Interviewer: The target is a YCII-related domain-containing protein, with this sequence: MTQYLLAVHHSEDDETPSPDEMQKAYRQVDEFNKELQASGAWVFAGGLHPPSSATVVRSQGGDVLTTDGPFAETKEQLGGFWIIEVADLDAALSWAGKASAACMGPVEVRPFQEEPDA

The starting minibinder is: GLSALEYFYIFLSLIFFMMEAYAEFRRLLEEDVSDDDEYEEAMREFEEEQEEIMREFMEEFYEFLEEEERQ

Modelled complex:
């Protein structure tokens, strides 16, 4: 079993969903969440405030610098994420497809590094 | 005033918060309740409260869209 990050992104260029589309997305995410948790693959999930709420902190030569805004100046920004535990990447991609459809956005799948076994 | 982008991020935040709340509520209920009917009723009531929260958000969003059309 390996843990995967499923990171949903949102672009500033995306059209605002209609209220009907948002209600449909809510129902789809609710179904996805129940399915994921019933399967035992769910570990954690969290939504994030907009990238305007971000701060980047750097430690350089004993000084600490802070900069408002997200780390990368891009139009596509992280909105929320899941951490899941599944057998392999194919299983993670299957879940990611459902997540992407439900959240109406692209989902980046990244495996967690495995700890060395004792 | 909130922008359309800000409403979308609030929507995402509500979805993810509800996921975490559902998982925690289910976990606690499984520890305390062994009766299947009692369990299902409690889960149903919790889901109804979640739907009410989403409905209130959607009403606010509808009002925002109407204001945008007037401008």
């Amino acid at each position: 079993m390996t843990q995967y990050l499923l990171a949903v992104h949102h672009s500033e260029d995306d059209e605002t969903p209609s209220p009907d589309e948002m209600q449909k997305a809510y129902r789809q995410v609710d179904e996805f969440n129940k399915e994921l948790q019933a399967s035992g693959a769910w570990v954690f999930a969290g939504g994030l405030h907009p990238p305007s709420s971000a701060t980047v902190v750097r430690s350089q030569g004993g000084d600490v610098l802070t900069t408002d805004g997200p780390f990368a100046e891009t139009k596509e920004q992280l909105g929320g994420f899941w951490i899941i535990e599944v057998a392999d990447l194919d299983a993670a991609l299957s879940w990611a497809g459902k997540a992407s459809a439900a959240c109406m956005g692209p989902v980046e799948v990244r495996p967690f590094q495995e700890e060395p076994d004792a | 005033g909130l922008s359309a982008l800000e409403y979308f991020y609030i929507f995402l935040s509500l979805i993810f918060f509800m996921m975490e709340a559902y998982a925690e509520f289910r976990r606690l209920l499984e520890e305390d309740v062994s009766d299947d009917d009692e369990y299902e009723e409690a889960m149903r009531e919790f889901e109804e409260e979640q739907e009410e929260i989403m409905r209130e958000f959607m009403e606010e969003f509808y009002e925002f869209l109407e204001e945008e059309e007037r401008q």

Every structure and binding outcome here is a computational prediction, and none comes from an assay.

What happens with F16L and E20D, both in the binder's first helix?

Designer: The starting design has no reliable placement on the target, so the partners of F16 and E20 are unknown. The mutant is predicted to bind more weakly. Both side chains get smaller, but with the mutant also unplaced, no contact explains the loss. The starting design remains our template, the best design so far.

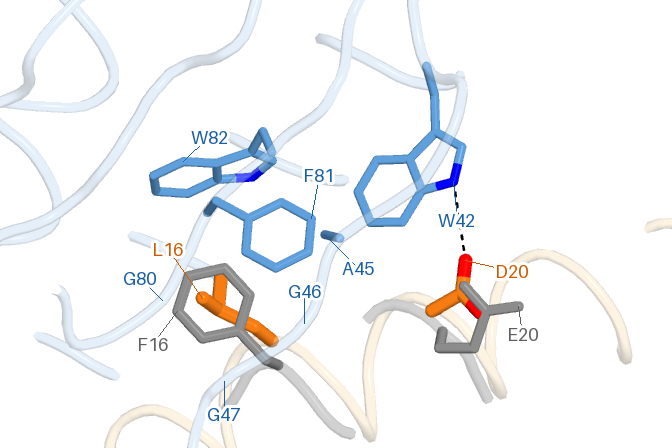
F16L and E20D, with old side chains in gray, new ones in orange and target residues, including W42, A45 and W82, in blue. Only one of the repeated predictions is pictured each time, with dashes for its possible hydrogen bonds; only those that persist from model to model count as bonds in the text.

Interviewer: What about F11K in the first helix with E51I in the second?

Designer: Neither original residue has known partners. Predicted affinity decreases. One change adds a charge and the other removes one, but the binding geometry is too uncertain to say which matters.

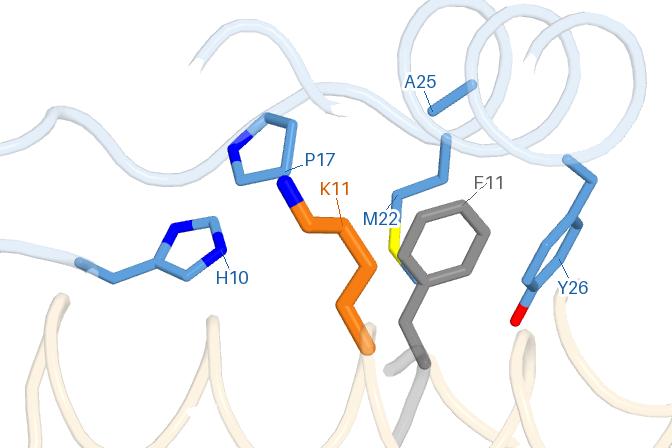
F11K near target H10, P17, M22, A25 and Y26.

Interviewer: And F16M alone?

Designer: What F16 touches is still unknown, and the mutant is predicted to bind worse. Methionine keeps the position hydrophobic, so this template may prefer a rigid aromatic ring, though there is no dependable structure to support that.

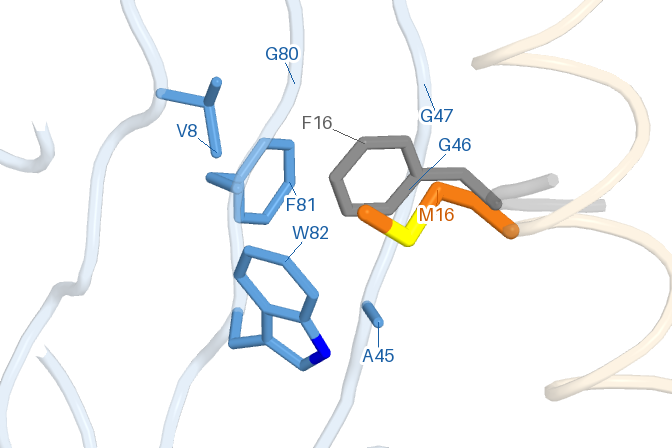
F16M beside target V8, A45 to G47 and G80 to W82.

Interviewer: Does E41R, a charge reversal in the second helix, matter?

Designer: E41 has no assignable contacts. Predicted affinity is about the same, the binder's position stays unresolved, and the change is not kept.

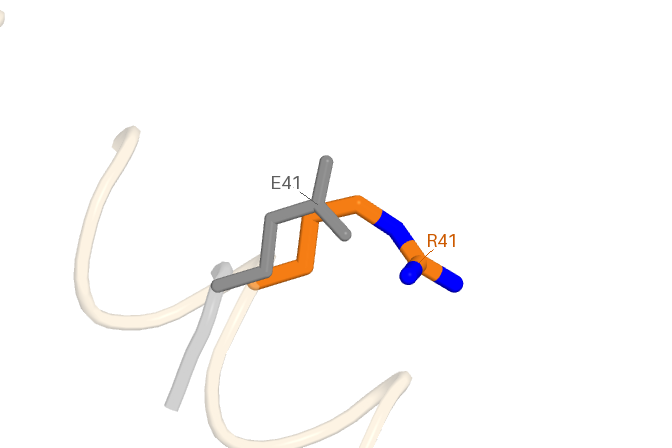
E41R, with no target residue close enough to be drawn.

Interviewer: How does F16Q fare with E47V in the second helix?

Designer: Again, neither old residue can be located against the target. The pair is expected to reduce affinity. Making position 16 polar could be costly, but so could removing the charge at 47, and no contacts settle the question.

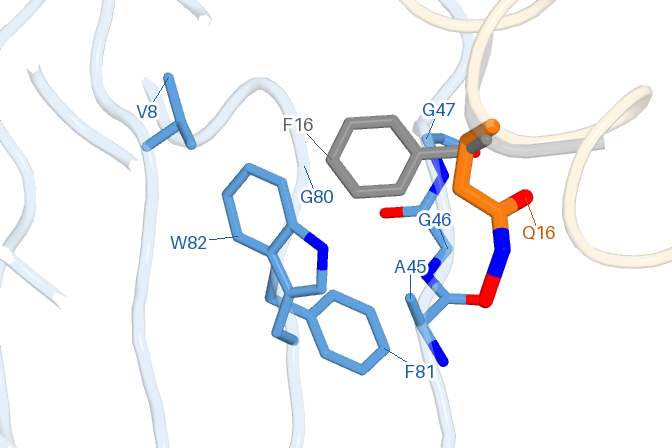
F16Q among target residues including V8, F81 and W82.

Interviewer: What if F16M comes with A23H and L28E?

Designer: All three sit in the first helix, without established partners. This mutant is less likely to bind, by the model. F16M is unfavorable alone in this template, and the two more polar residues evidently fail to rescue it.

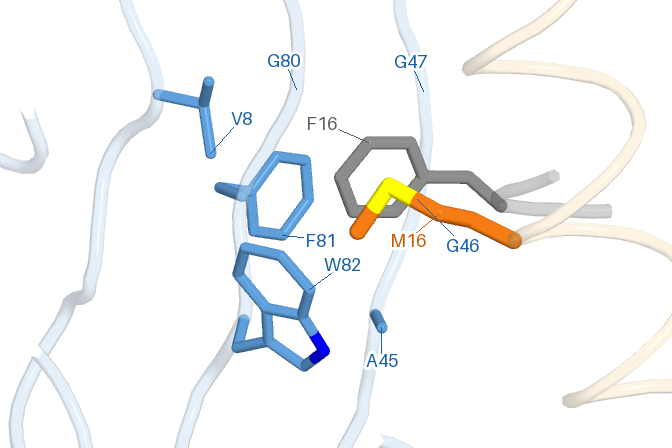
F16M near target G46, G47, F81 and W82.

Interviewer: What does F61Y do, toward the end of the second helix?

Designer: F61's contacts are likewise undefined. The mutant is predicted to bind more tightly and becomes the template. The binder now has a credible placement, with Y61 resting against target P17, P19 and M22 and hydrogen bonding to the backbone of P17. Tyrosine keeps the ring and adds only a hydroxyl, so that bond plausibly helps fix the helix in position.

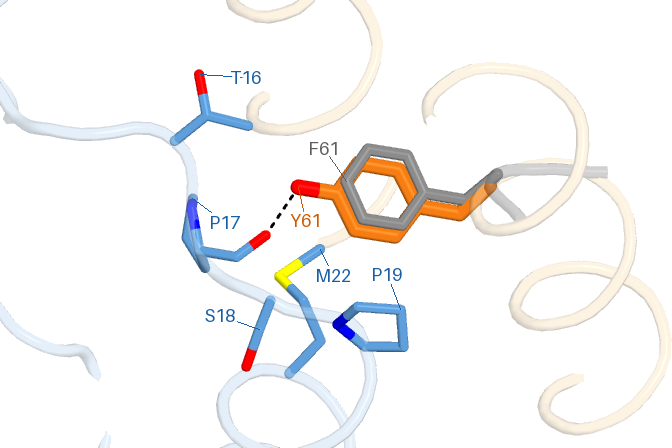
F61Y beside target T16 to P19 and M22.

Interviewer: On that template, what about M19G and M58F?

Designer: Binder M19, in the first helix, contacts target N33, A45 and W82, and its backbone hydrogen bonds to Q37. M58, in the second, lies against target P19, M22 and Q23. Predicted affinity increases greatly, and both changes carry forward.

G19 retains just the backbone bond, while F58 touches target M22 and Q23. Elsewhere, binder E20 gains a hydrogen bond to target W42, and binder F8 and A23 reach target P17 and Q37, respectively. Binder F11 loses its packing with target A25, as Y61 does with target P17. Glycine usually destabilizes a helix, but removing bulk here may let this one settle closer. The new ring at 58 could also contribute.

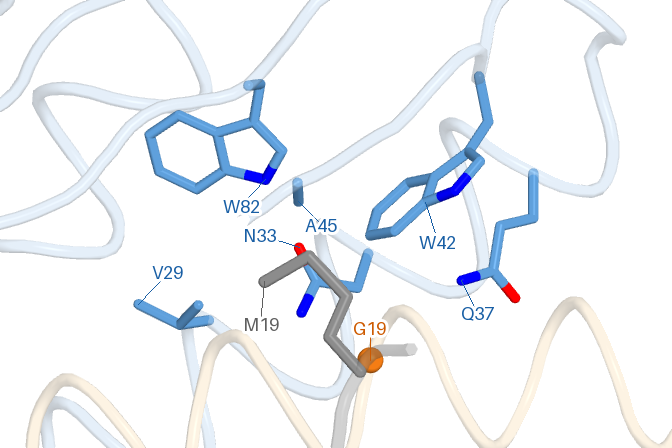
M19G facing target residues including N33, Q37, A45 and W82.

Interviewer: How about E20R, Y22L and F57V?

Designer: E20 touches target F44 and hydrogen bonds to W42 and the A45 backbone. Y22 leans on target K34, and F57, in the second helix, on target M22. The mutant is predicted to bind worse, so the template stands.

R20 keeps the backbone bond but loses the one to W42, L22 still meets K34, and V57 has no lasting contact. Binder R26 gains a hydrogen bond to target Q37, but binder F8 leaves target P17, and binder F11 and E51 lose interactions with target Y26. Arginine cannot accept a hydrogen bond as glutamate does, and valine is short, so either may share the blame.

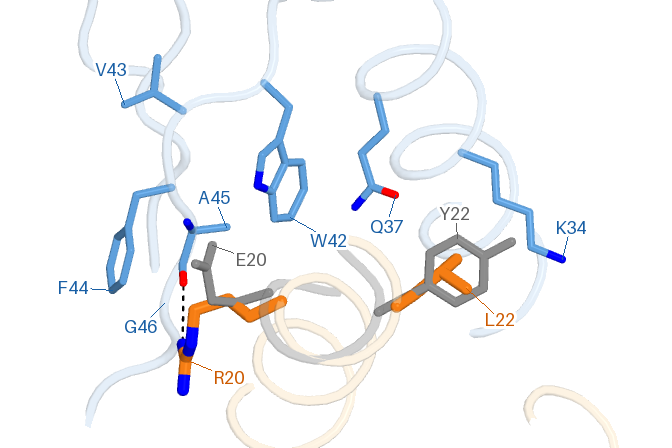
E20R and Y22L near target K34, Q37, W42, F44 and A45.

Interviewer: What comes of Y9S, F16Q and F57I?

Designer: Y9, in the first helix, contacts target P50, P51 and G79. F16 covers target G46, G47, G80, F81 and W82, and F57 touches target M22. This mutant is predicted to bind far more weakly and is dropped. It can no longer be placed reliably. Glycine-rich strands offer a flat surface suited to large nonpolar side chains, which may explain the loss, although three rings disappear together.

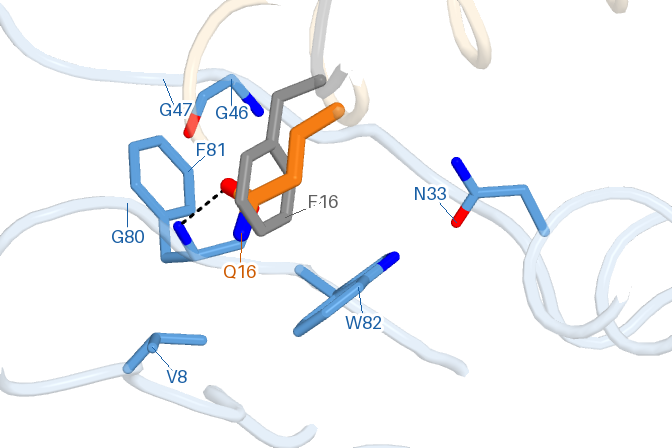
F16Q with target G46, G47 and G80 to W82 among the residues shown.

Interviewer: And I15L, in the first helix?

Designer: I15 sits against target Y26 and V29. Predicted affinity hardly moves, and the template keeps isoleucine. Leucine touches the same residues, suggesting that either shape fits. Binder F58 gains contact with target P19, while binder E51 loses its hold on target Y26.

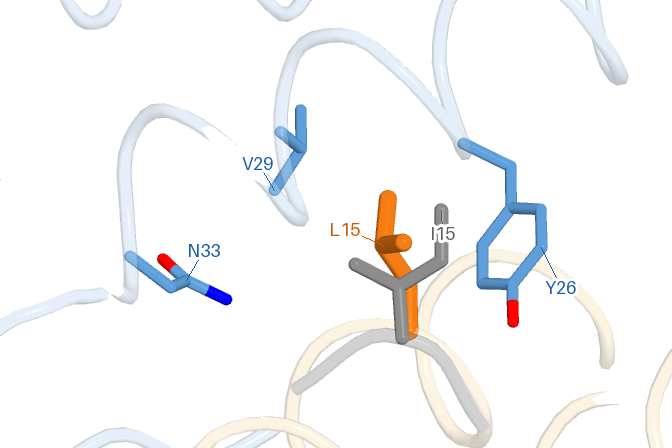
I15L beside target Y26, V29 and N33.

Interviewer: What happens with E20Q and A23F?

Designer: E20 has its bonds to target W42 and A45 and its contact with F44, while A23 touches target Q37 and W42. The pair is expected to enhance affinity and joins the template.

Q20 and F23 keep those same partners. Binder F16 also reaches target V8, and F58 reaches target P19. Glutamine may preserve the hydrogen bonds without the cost of partly burying a charge, and phenylalanine may cover more surface. Neither can be credited alone.

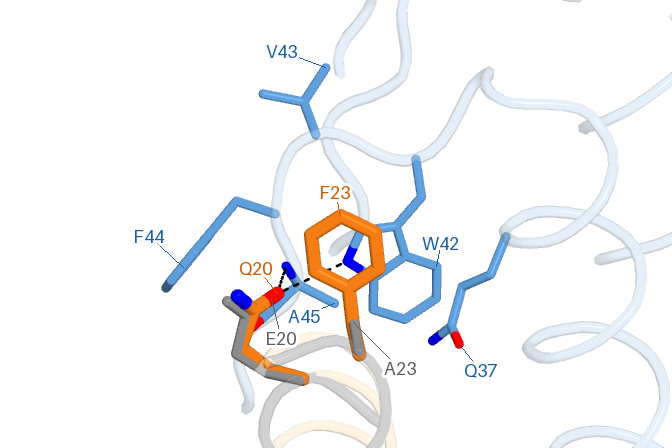
E20Q and A23F against target Q37 and W42 to A45.

Interviewer: What about Q20L with F23A?

Designer: Q20 supplies those hydrogen bonds, and F23 lies against target Q37 and W42. Predicted affinity decreases, so Q20 and F23 stay. L20 touches target W42 and F44 but makes neither bond, while A23 meets its old partners with a smaller side chain. Binder F16 and M18 lose target V8 and Y26, respectively. Both the missing bonds and the reduced packing are plausible causes.

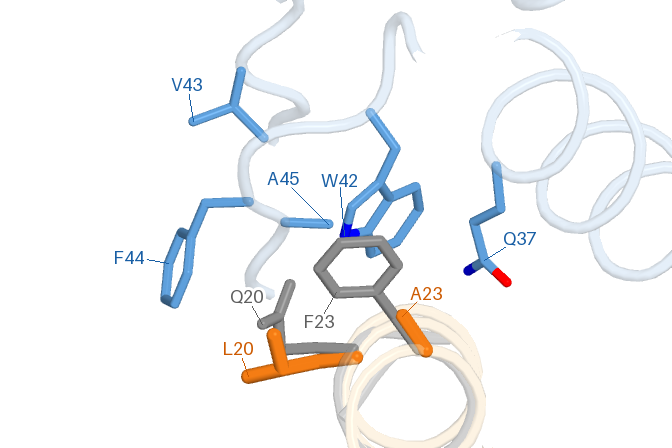
Q20L and F23A near target Q37, W42, F44 and A45.

Interviewer: How do F8L, F16M and Q50K fare together?

Designer: F8, in the first helix, touches target H10 and P17. F16 covers target V8, G46, G47 and G80 to W82, while Q50, in the second helix, only grazes target Y26. The mutant is predicted to bind better and becomes the template.

L8 meets target P17 and M22, and M16 meets target A45, G46 and W82. K50 forms a salt bridge with target D30, though it also approaches the positively charged K34. Binder A4, L5 and F11 gain target T16, E12 and A25, respectively, while binder M18 and F58 lose target Y26 and P19. The salt bridge or the repacking may explain the gain. Since F16M alone is unfavorable in the starting design, it may suit only this setting, or be a cost the other changes outweigh.

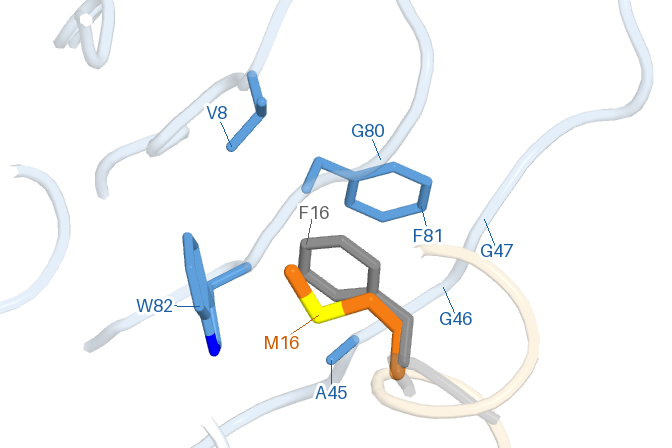
F16M alongside target residues including V8, A45, G46 and W82.

Interviewer: What does I15L do here, paired with A42V?

Designer: I15 still contacts target Y26 and V29, and A42, in the second helix, has no consistent partner. The mutant is predicted to bind about as well and is not adopted. L15 keeps that packing and adds a backbone hydrogen bond to target N33, and binder M16 reaches target F81. V42 stays out of the interface. Added contacts need not raise predicted affinity.

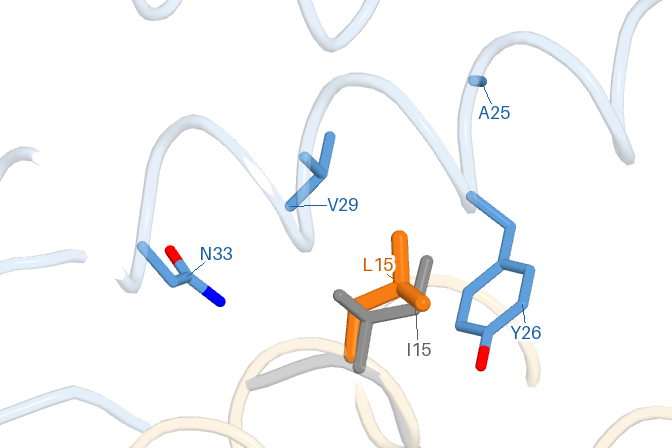
I15L near target A25, Y26, V29 and N33.

Interviewer: And A4K, I15L and D32E, all in the first helix?

Designer: A4 touches target T16, I15 has the same partners, and D32 has no persistent ones. Predicted affinity is essentially unchanged, so the template holds. K4 keeps T16 and hydrogen bonds to the backbone of target D14, and the N33 and F81 contacts reappear. Binder L5 and L8 lose target E12 and M22, respectively, so gains and losses may cancel.

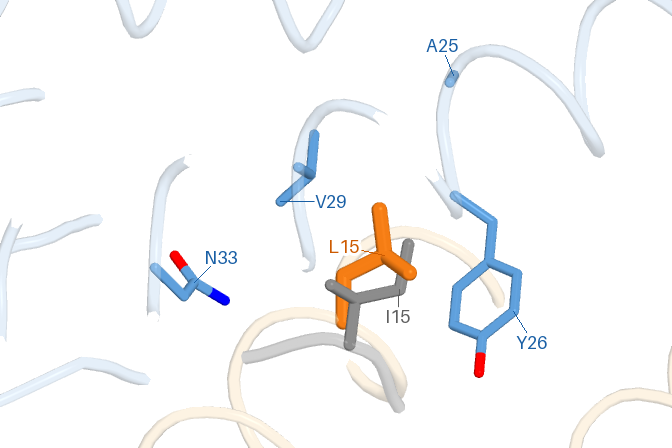
I15L facing target A25, Y26, V29 and N33.

Interviewer: What about G1S and E6D?

Designer: G1, in the terminal loop, has no regular target contact, and E6, in the first helix, just brushes target P50. The mutant is about equally likely to bind, by the model, and neither change is kept. S1 remains free and D6 still skims P50, so both are probably too peripheral to matter much.

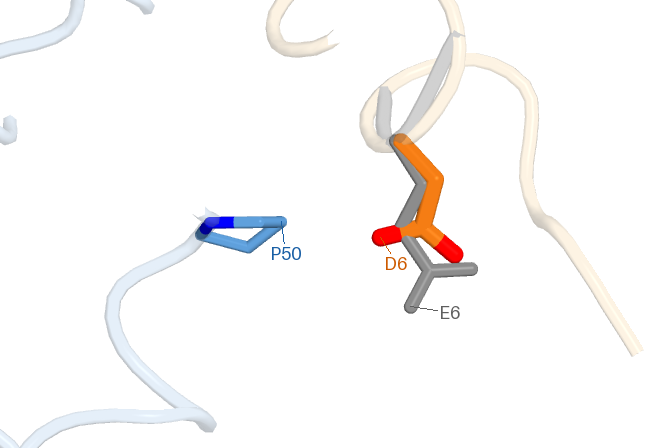
E6D beside target P50.

Interviewer: What happens with F11Y, F57Y and Y62W?

Designer: F11 nestles against target M22, A25 and Y26. F57 touches target M22, and Y62, also in the second helix, scarcely reaches target P19. The mutant is predicted to bind more weakly and is set aside.

Y11 hydrogen bonds to the backbone of target M22 and Y26 but loses A25. Y57 keeps M22, and W62 rests on P19. Binder A4 and E51 lose packing with target T16 and Y26, respectively. The new bonds may not repay the cost of taking a hydroxyl out of water, though no single change is isolated.

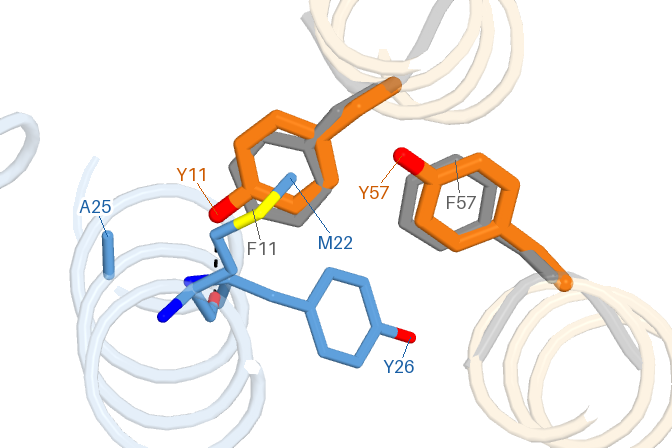
F11Y and F57Y near target M22, A25 and Y26.

Interviewer: Which design is best overall?

Designer: The template carrying F8L, F16M, M19G, E20Q, A23F, Q50K, M58F and F61Y. It has a confidently modelled interface and is predicted to bind far more tightly than the start. Its sequence is: GLSALEYLYIFLSLIMFMGQAYFEFRRLLEEDVSDDDEYEEAMREFEEEKEEIMREFFEEYYEFLEEEERQ

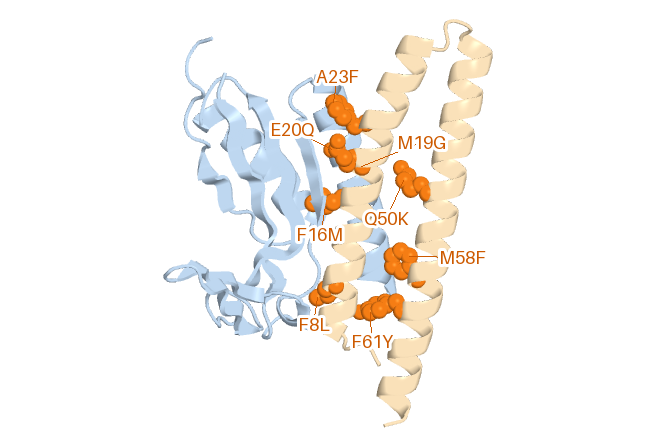
The final complex, with the target pale blue, the binder pale orange and side chains that differ from the start as orange spheres.

Interviewer: What does this target want from a binder?

Designer: The predictions favor a largely nonpolar first helix, with binder Y9, L12 and M16 covering the target's glycine-rich strands. Binder L8, F11 and either isoleucine or leucine at 15 meet the target helix bearing M22, Y26 and V29. Farther along, the favored combination is a tiny residue at 19, a neutral hydrogen-bonding side chain at 20 for target W42 and A45, and a ring at 23.

On the second helix, the predictions favor rings at 57 and 58 against target M22, and complementary charges, with binder E47, K50 and E51 pairing with target K34, D30 and R27. Tyrosine at 61, bonded to the backbone of target P17, is the only gain traced to a single change.

They disfavor combinations that strip the rings from 9, 16 and 57, sacrifice hydrogen bonds at 20, or add hydroxyls at 11 and 57 alongside tryptophan at 62. Those warnings come from grouped changes, so each position's share remains uncertain.